# Nanobody design against peptidyl-prolyl cis-trans isomerase

The target was a peptidyl-prolyl cis-trans isomerase.

Target sequence: MNGMKVETLKQGSGEESKNGDTVNVHYTGTLEDGTKFDSSVDRNQPFSFTLGAGQVIKGWDLGVLGMKIGEKRKLTIPSDLGYGSTGTPGGPIPPNATLIFEVELLGINN

Starting nanobody, numbered sequentially along the chain: QVQLQESGGGLVQAGGSLRLTCALSERISSFYAMGWFRQPPGKEREFVASLNWKSGSTHYTDSVKGRFTISRDNAENTLYLQMNSLKTEDTAVYYCAAFKQFRGPTLNLFDYWGQGTQVTVSS

Folding the sequences together gives this model.
Amino acid sequence: MNGMKVETLKQGSGEESKNGDTVNVHYTGTLEDGTKFDSSVDRNQPFSFTLGAGQVIKGWDLGVLGMKIGEKRKLTIPSDLGYGSTGTPGGPIPPNATLIFEVELLGINN
Amino acid sequence: QVQLQESGGGLVQAGGSLRLTCALSERISSFYAMGWFRQPPGKEREFVASLNWKSGSTHYTDSVKGRFTISRDNAENTLYLQMNSLKTEDTAVYYCAAFKQFRGPTLNLFDYWGQGTQVTVSS
């Protein structure tokens, strides 16, 4: 427990994602008030990153770890594991924002 | 491909003013935000100011509030940073940067960067 809430919305199967894997996901991100600030689903373009490499906010490196293909999680990410007290100046994330993501793992190393 | 080119840097005495200009090679109406960053000698690059293209909202790091003004000219496809009351600690390479769209929760939201322009403030 690192202050982040992780909820399984849909079970997956097969191997778990591990640090060092390139993972391919669909996600939707909202603020606590429900405001959507980003979605790969809306763009019809999956997002890929190297898990555990610090390419994304810490809450994602922690919250995507151990997912199986087809699994969907809801991540409630406190600001310390998100964009902190700065937020995204000029962008959609205010200071000290809690972020809510629904993330579906689509592939590992493919 | 977006290209950004800074100009307007130089040597200026403390208390003086400079205006930095950032020219974009493409139309900027699709960008979420533009900003200025700086890298002081021997230090990490740091945020200075940003502007949301649609709303015109601006943000400034605390150390420049009241002294620096970010602005734009849509017709010229240009971003400005007016720097007044310059201090020696403002000495840095200044970078223009652009945030086109949020593409995952990455740490580096500004995807496009200029080559930088040197600002040196002498006492």

All structures and effects on binding were computed predictions, and none was measured.

## 1. Leucine 107 to tyrosine

Replacing leucine 107 with tyrosine in the nanobody's CDR3 was predicted to be tolerated, with no gain over the starting design. Like leucine, tyrosine lay against the target's Val56 and Ile57. It added a hydrogen bond to the backbone of target Lys58, but this brought no net benefit, and the starting design remained the running best.

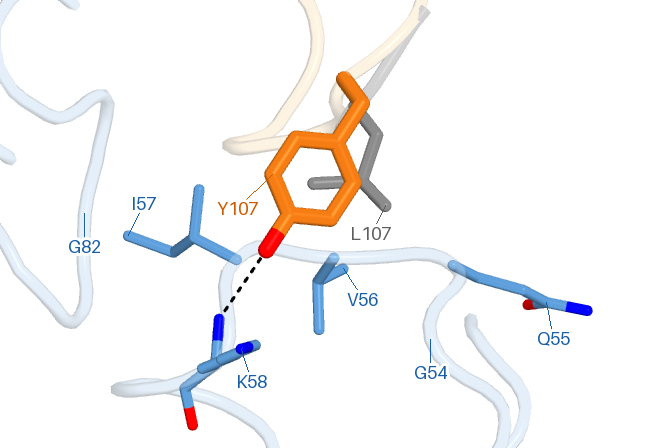
Leucine 107 to tyrosine near Val56, Ile57 and Lys58, with the old side chain gray, the new one orange and target residues blue. Here and below, any dashes link polar atoms that lie close in one sampled model; the text follows the consensus of the predictions, so the two can differ.

## 2. Phenylalanine 102 to isoleucine

Changing phenylalanine 102 to isoleucine, also in CDR3, scored level with the running best. The ring had contacted the target's Phe37, Asp38 and Tyr83. Isoleucine kept Asp38 and a backbone hydrogen bond to target Arg43, and traded the aromatic partners for Pro92. A smaller hydrophobic group apparently sufficed, though it was not adopted.

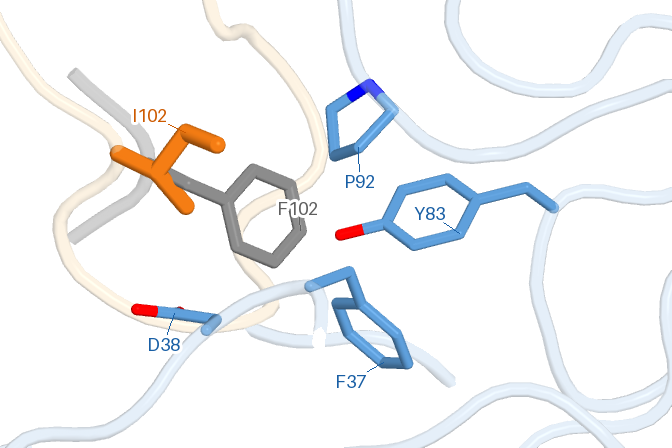
Phenylalanine 102 to isoleucine, with target Phe37, Asp38, Tyr83 and Pro92.

## 3. Tyrosine 32 to methionine

In CDR1, tyrosine 32 to methionine was expected neither to help nor to hurt. Tyrosine had rested on Gly91 and Pro92 in a target loop, whereas methionine only grazed Gly90. The ring's contacts therefore seemed dispensable in this design, and the running best stood.

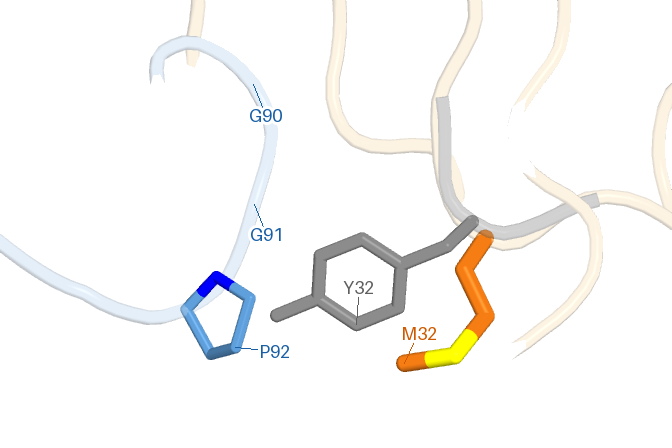
Tyrosine 32 to methionine beside target Gly90, Gly91 and Pro92.

## 4. Arginine 103 to lysine

The variant changing arginine 103 to lysine in CDR3 scored about the same as the running best and was not kept. Both side chains are long and positively charged, and both only brushed the target's Tyr27, Asp38, Arg43 and Phe47.

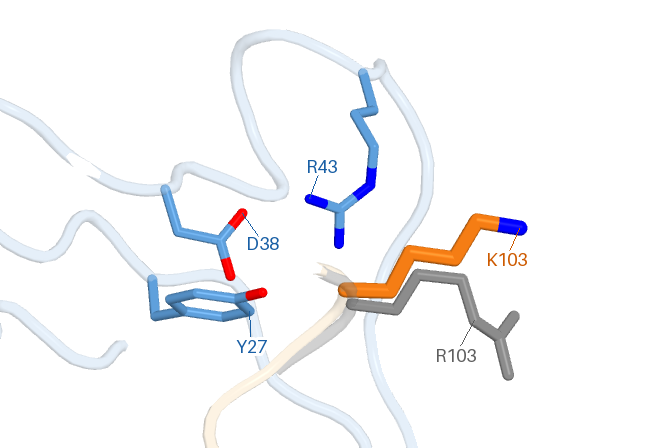
Arginine 103 to lysine, with target Tyr27, Asp38 and Arg43.

## 5. Leucine 109 to asparagine

Leucine 109 to asparagine, further along CDR3, left predicted binding essentially unchanged. Leucine had nestled against the target's Tyr83 and Thr88, which the polar amide scarcely reached. New contacts from nanobody His59 to target Gly90 and from nanobody Pro105 to target Phe47 may have offset the loss. Leucine stayed.

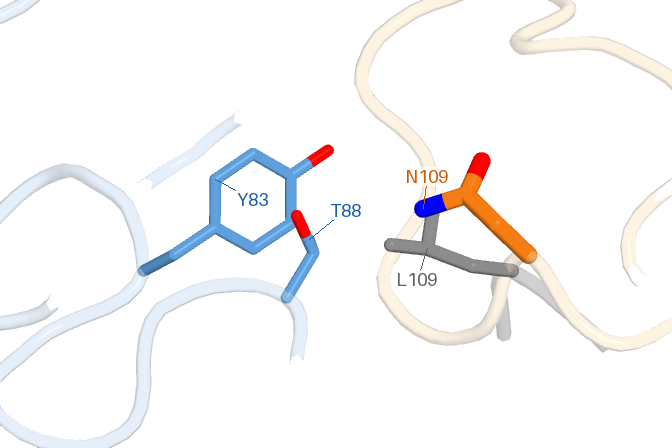
Leucine 109 to asparagine near target Tyr83 and Thr88.

## 6. Leucine 109 to valine

Shortening leucine 109 to valine was predicted to be tolerated but no improvement. Valine still met the target's Tyr83 and Thr88, suggesting that leucine's extra length was not needed. The starting design remained the running best.

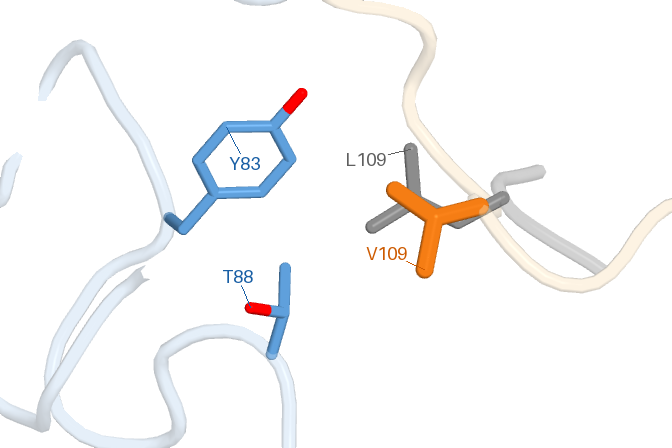
Leucine 109 to valine, with target Tyr83 and Thr88.

## 7. Phenylalanine 99 to tyrosine

Phenylalanine 99 to tyrosine, in CDR3, was predicted to improve binding greatly, and this variant became the running best. Phenylalanine had lain against the target's Gly91 and Pro92. Tyrosine instead formed hydrogen bonds to the backbone of Pro89 and Gly91. A loop rich in glycine and proline offers polar partners mainly through its backbone, which probably explained the value of the added hydroxyl.

Other contacts shifted too. Nanobody Ser50 reached target Pro89, and Phe102 reached target Thr88 while losing its hydrogen bond to Arg43. Nanobody Pro105 lost its packing with target Ile57 and its hydrogen bond to Tyr83, and Arg103 came close to the target's like-charged Arg43.

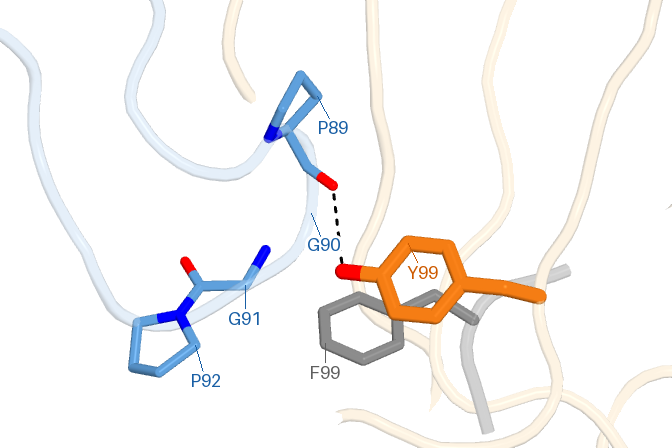
Phenylalanine 99 to tyrosine beside target Pro89, Gly90, Gly91 and Pro92.

## 8. Arginine 103 to tyrosine

Replacing arginine 103 with tyrosine scored on a par with the new running best and was not carried forward. Tyrosine preserved the contacts with the target's Arg43 and Phe47 while removing the positive charge next to Arg43. Any repulsion between the arginines thus appeared to cost little.

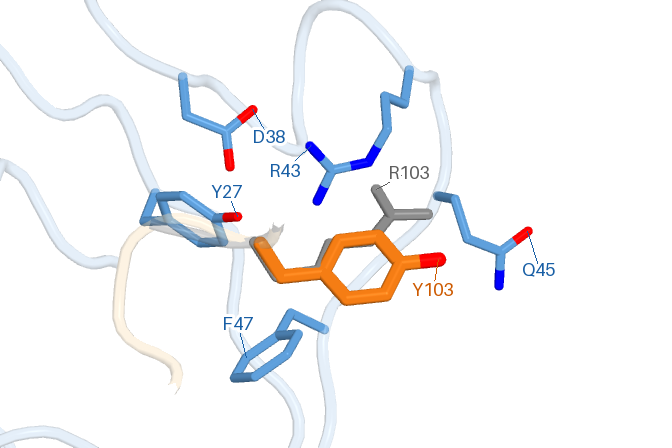
Arginine 103 to tyrosine, with target Arg43 and Phe47 among the surrounding residues.

## 9. Tyrosine 99 to arginine

With tyrosine 99 changed to arginine, the nanobody was expected to be a much weaker binder, so tyrosine stayed. The hydrogen bonds to target Pro89 and Gly91 vanished, and arginine found no lasting contact. Nanobody Pro105 also left the target's Tyr27 and Phe47 for Ile57, Tyr83 and Phe101, much as in the starting design. Arginine can donate hydrogen bonds, but it probably lacked the rigid ring that had positioned the hydroxyl.

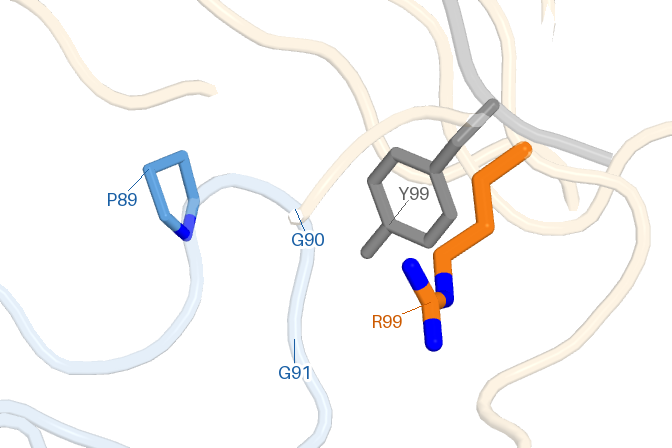
Tyrosine 99 to arginine near target Pro89, Gly90 and Gly91.

## 10. Leucine 109 to glutamate

Leucine 109 to glutamate was predicted to impair binding and was dropped. Leucine had touched target Thr88, whereas glutamate held no consistent contact. The hydrogen bonds from nanobody Tyr99 to target Pro89 and from nanobody Leu107 to target Gln55 were also lost. Since neutral asparagine had been tolerated, albeit in the starting design, the charge was a likelier cause than polarity alone.

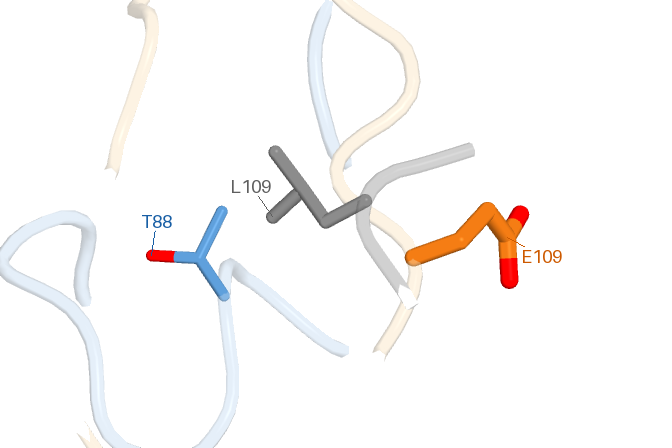
Leucine 109 to glutamate beside target Thr88.

## 11. Asparagine 52 to valine

In CDR2, asparagine 52 to valine scored far below the running best and was discarded. The amide had formed a hydrogen bond to the backbone of target Gly90, which valine's side chain could not make and which it barely approached. Nanobody Ser50 and Tyr99 also lost their contacts with target Pro89. Asparagine therefore seemed to help secure the hold on this whole loop.

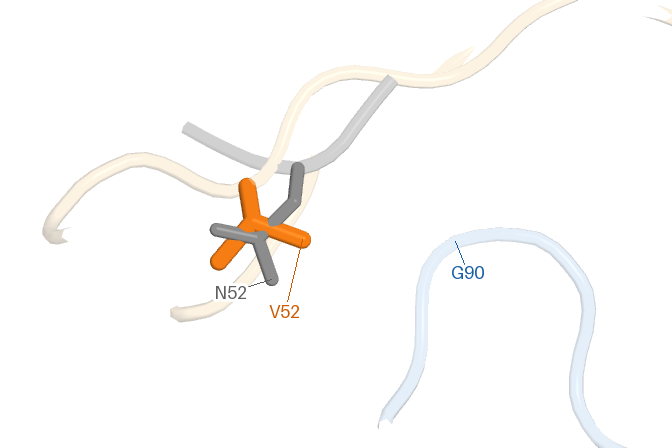
Asparagine 52 to valine next to target Gly90.

## 12. Leucine 107 to tryptophan

Enlarging leucine 107 to tryptophan made no clear difference to predicted binding, and leucine was retained. Tryptophan kept the backbone hydrogen bond with target Gln55 and the contacts with Val56 and Ile57, and extended to Tyr83. As with tyrosine earlier, there was evidently room for a ring but no reward for it.

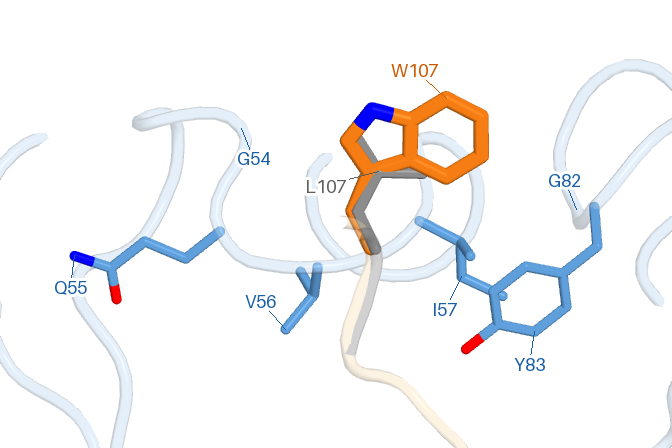
Leucine 107 to tryptophan, with target Gln55, Val56, Ile57 and Tyr83.

## 13. Threonine 106 to glutamine

Threonine 106 to glutamine, in CDR3, was predicted to be neutral and was not adopted. Both residues bonded to target Tyr83 through their own backbone, an interaction that needs no particular side chain. The longer polar group found no additional partner.

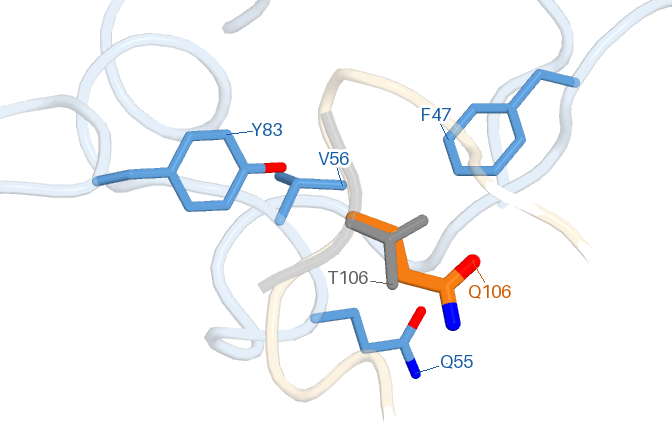
Threonine 106 to glutamine among target Phe47, Gln55, Val56 and Tyr83.

## 14. Serine 50 to alanine

Trimming serine 50 to alanine in CDR2 was predicted to be advantageous, and the variant became the running best. Alanine kept the contact with target Pro89 but gave up serine's hydrogen bond to the Gly90 backbone. The contacts alone did not explain the gain. Possibly a methyl group suited the nonpolar proline ring better, with nanobody Asn52 already serving as a partner for Gly90.

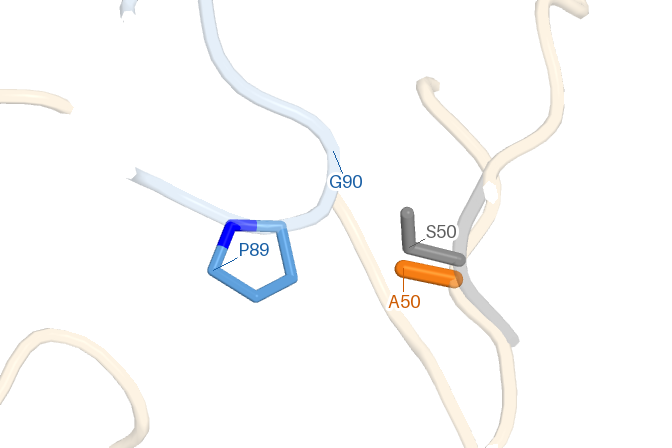
Serine 50 to alanine beside target Pro89 and Gly90.

## 15. Phenylalanine 110 to isoleucine

Phenylalanine 110 to isoleucine, in CDR3, was expected to hurt considerably, leaving the running best in place. The ring had sat against target Pro89, while isoleucine made no stable contact with the target. Aromatic faces pair well with proline, and a shorter, branched side chain probably could not fill the same space.

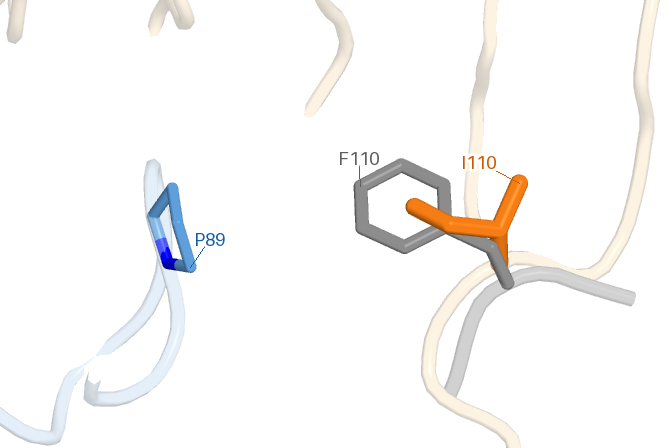
Phenylalanine 110 to isoleucine near target Pro89.

## 16. Leucine 109 to arginine

Changing leucine 109 to arginine was predicted to be severely damaging and was not kept. Arginine exchanged the contact with target Thr88 for a hydrogen bond to Tyr83, but nanobody Tyr99 lost its bonds to target Pro89 and Gly91. Together with the glutamate variant, this suggested that a long charged side chain of either sign disturbed the neighbouring grip on the loop.

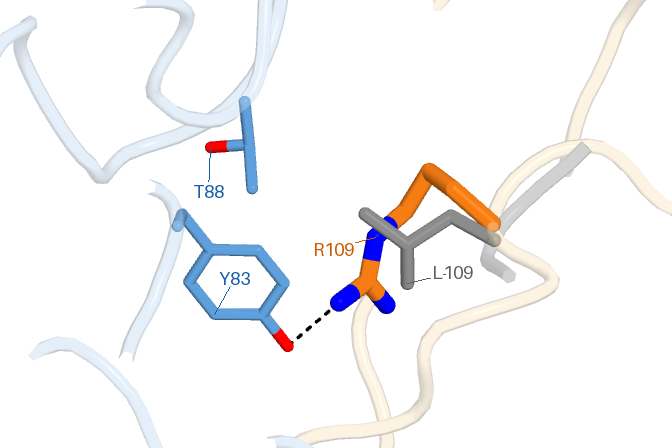
Leucine 109 to arginine, with target Tyr83 and Thr88.

## 17. Tyrosine 99 to lysine

The tyrosine 99 to lysine variant scored far below the running best, which was retained. Like arginine, lysine lost the hydrogen bonds to target Pro89 and Gly91 and settled on no other partner. Nanobody Gly104 also lost its bond to target Tyr83. A flexible, charged donor again appeared a poor substitute for a hydroxyl on a ring.

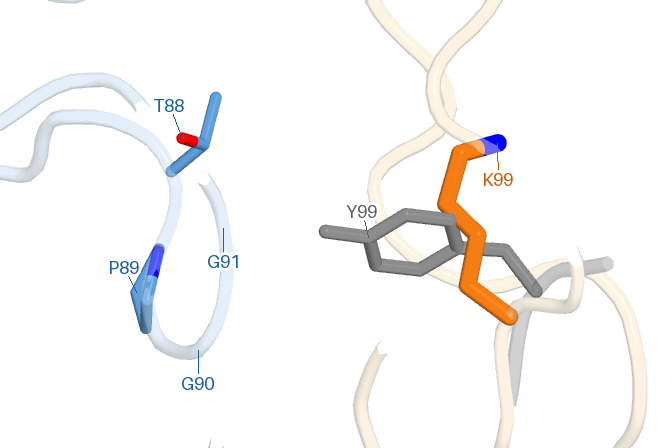
Tyrosine 99 to lysine near target Thr88, Pro89, Gly90 and Gly91.

## 18. Threonine 106 to isoleucine

Threonine 106 to isoleucine was expected to give a stronger binder, and it entered the running best. Isoleucine preserved the backbone hydrogen bond to target Tyr83 and added contact with target Phe47, which nanobody Arg103 relinquished. Nanobody Tyr32 also left target Pro92. The gain plausibly came from placing a hydrophobic group against the Phe47 ring, something neither threonine nor glutamine had done.

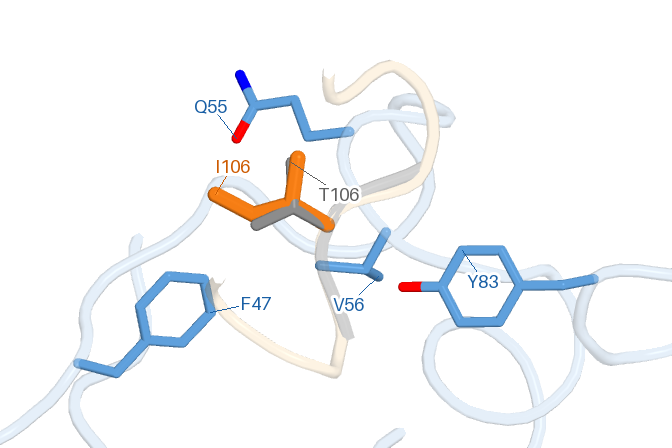
Threonine 106 to isoleucine among target Phe47, Gln55, Val56 and Tyr83.

## 19. Phenylalanine 110 to tryptophan

Phenylalanine 110 to tryptophan was predicted to be tolerated, without a gain, and phenylalanine stayed. Tryptophan only skimmed target Pro89, yet avoided the penalty seen with isoleucine. Direct contact did not fully explain that difference, and a large ring may also have supported the shape of CDR3.

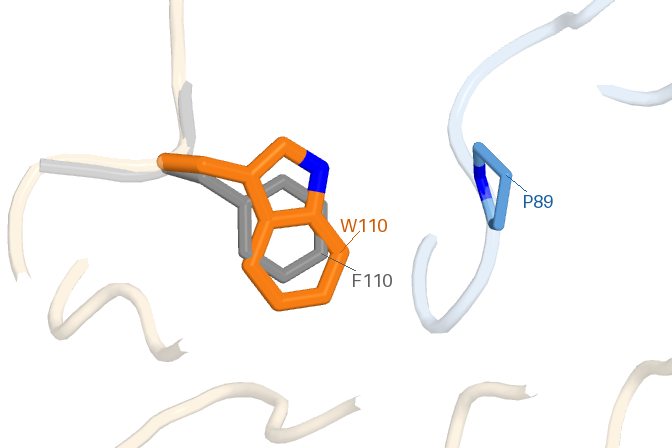
Phenylalanine 110 to tryptophan near target Pro89.

## The final design and what the target favored

The best design overall was variant 18, which combined phenylalanine 99 to tyrosine, serine 50 to alanine and threonine 106 to isoleucine. It scored far above the starting design, and its interface was predicted with confidence.

Final sequence: QVQLQESGGGLVQAGGSLRLTCALSERISSFYAMGWFRQPPGKEREFVAALNWKSGSTHYTDSVKGRFTISRDNAENTLYLQMNSLKTEDTAVYYCAAYKQFRGPILNLFDYWGQGTQVTVSS

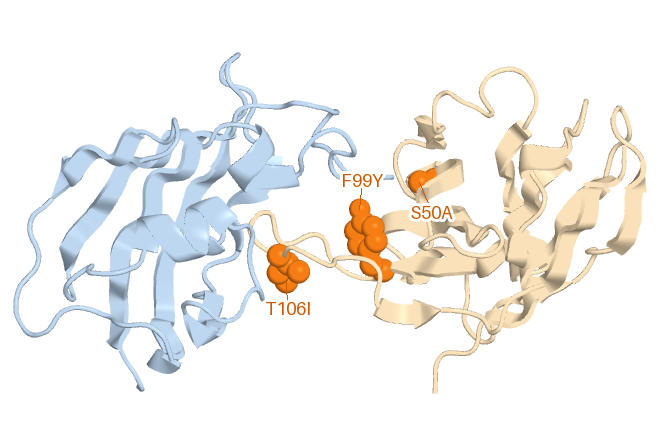
The final complex, with the target pale blue, the nanobody pale orange and the side chains that differ from the start as orange spheres.

Above all, the predictions favored a precise hold on the target loop from Pro89 to Gly91. On the nanobody, this meant tyrosine at 99 and asparagine at 52 to hydrogen-bond to the loop's backbone, with small, nonpolar alanine at 50 and an aromatic ring at 110 beside Pro89. Nanobody Ala33 and framework Phe47 also touched the loop but were never varied.

CDR3 carried the rest of the interface. Its backbone, from Gly104 to Leu107, bonded to the target's Asp38, Gln55, Ile57 and Tyr83, and the untested Pro105 sat among target Tyr27, Phe47, Val56 and Trp60. The predictions favored hydrophobic isoleucine at 106, against target Phe47. Positions 102 and 107 accepted other hydrophobic or aromatic side chains, while 32 and 103 were indifferent to the replacements tried.

The predictions argued against a positive charge at 99, either charge at 109, and aliphatic substitutes for Asn52 or Phe110. An added hydrogen bond was no guarantee of better predicted binding, least of all when it came at the expense of those that Tyr99 made to the target loop.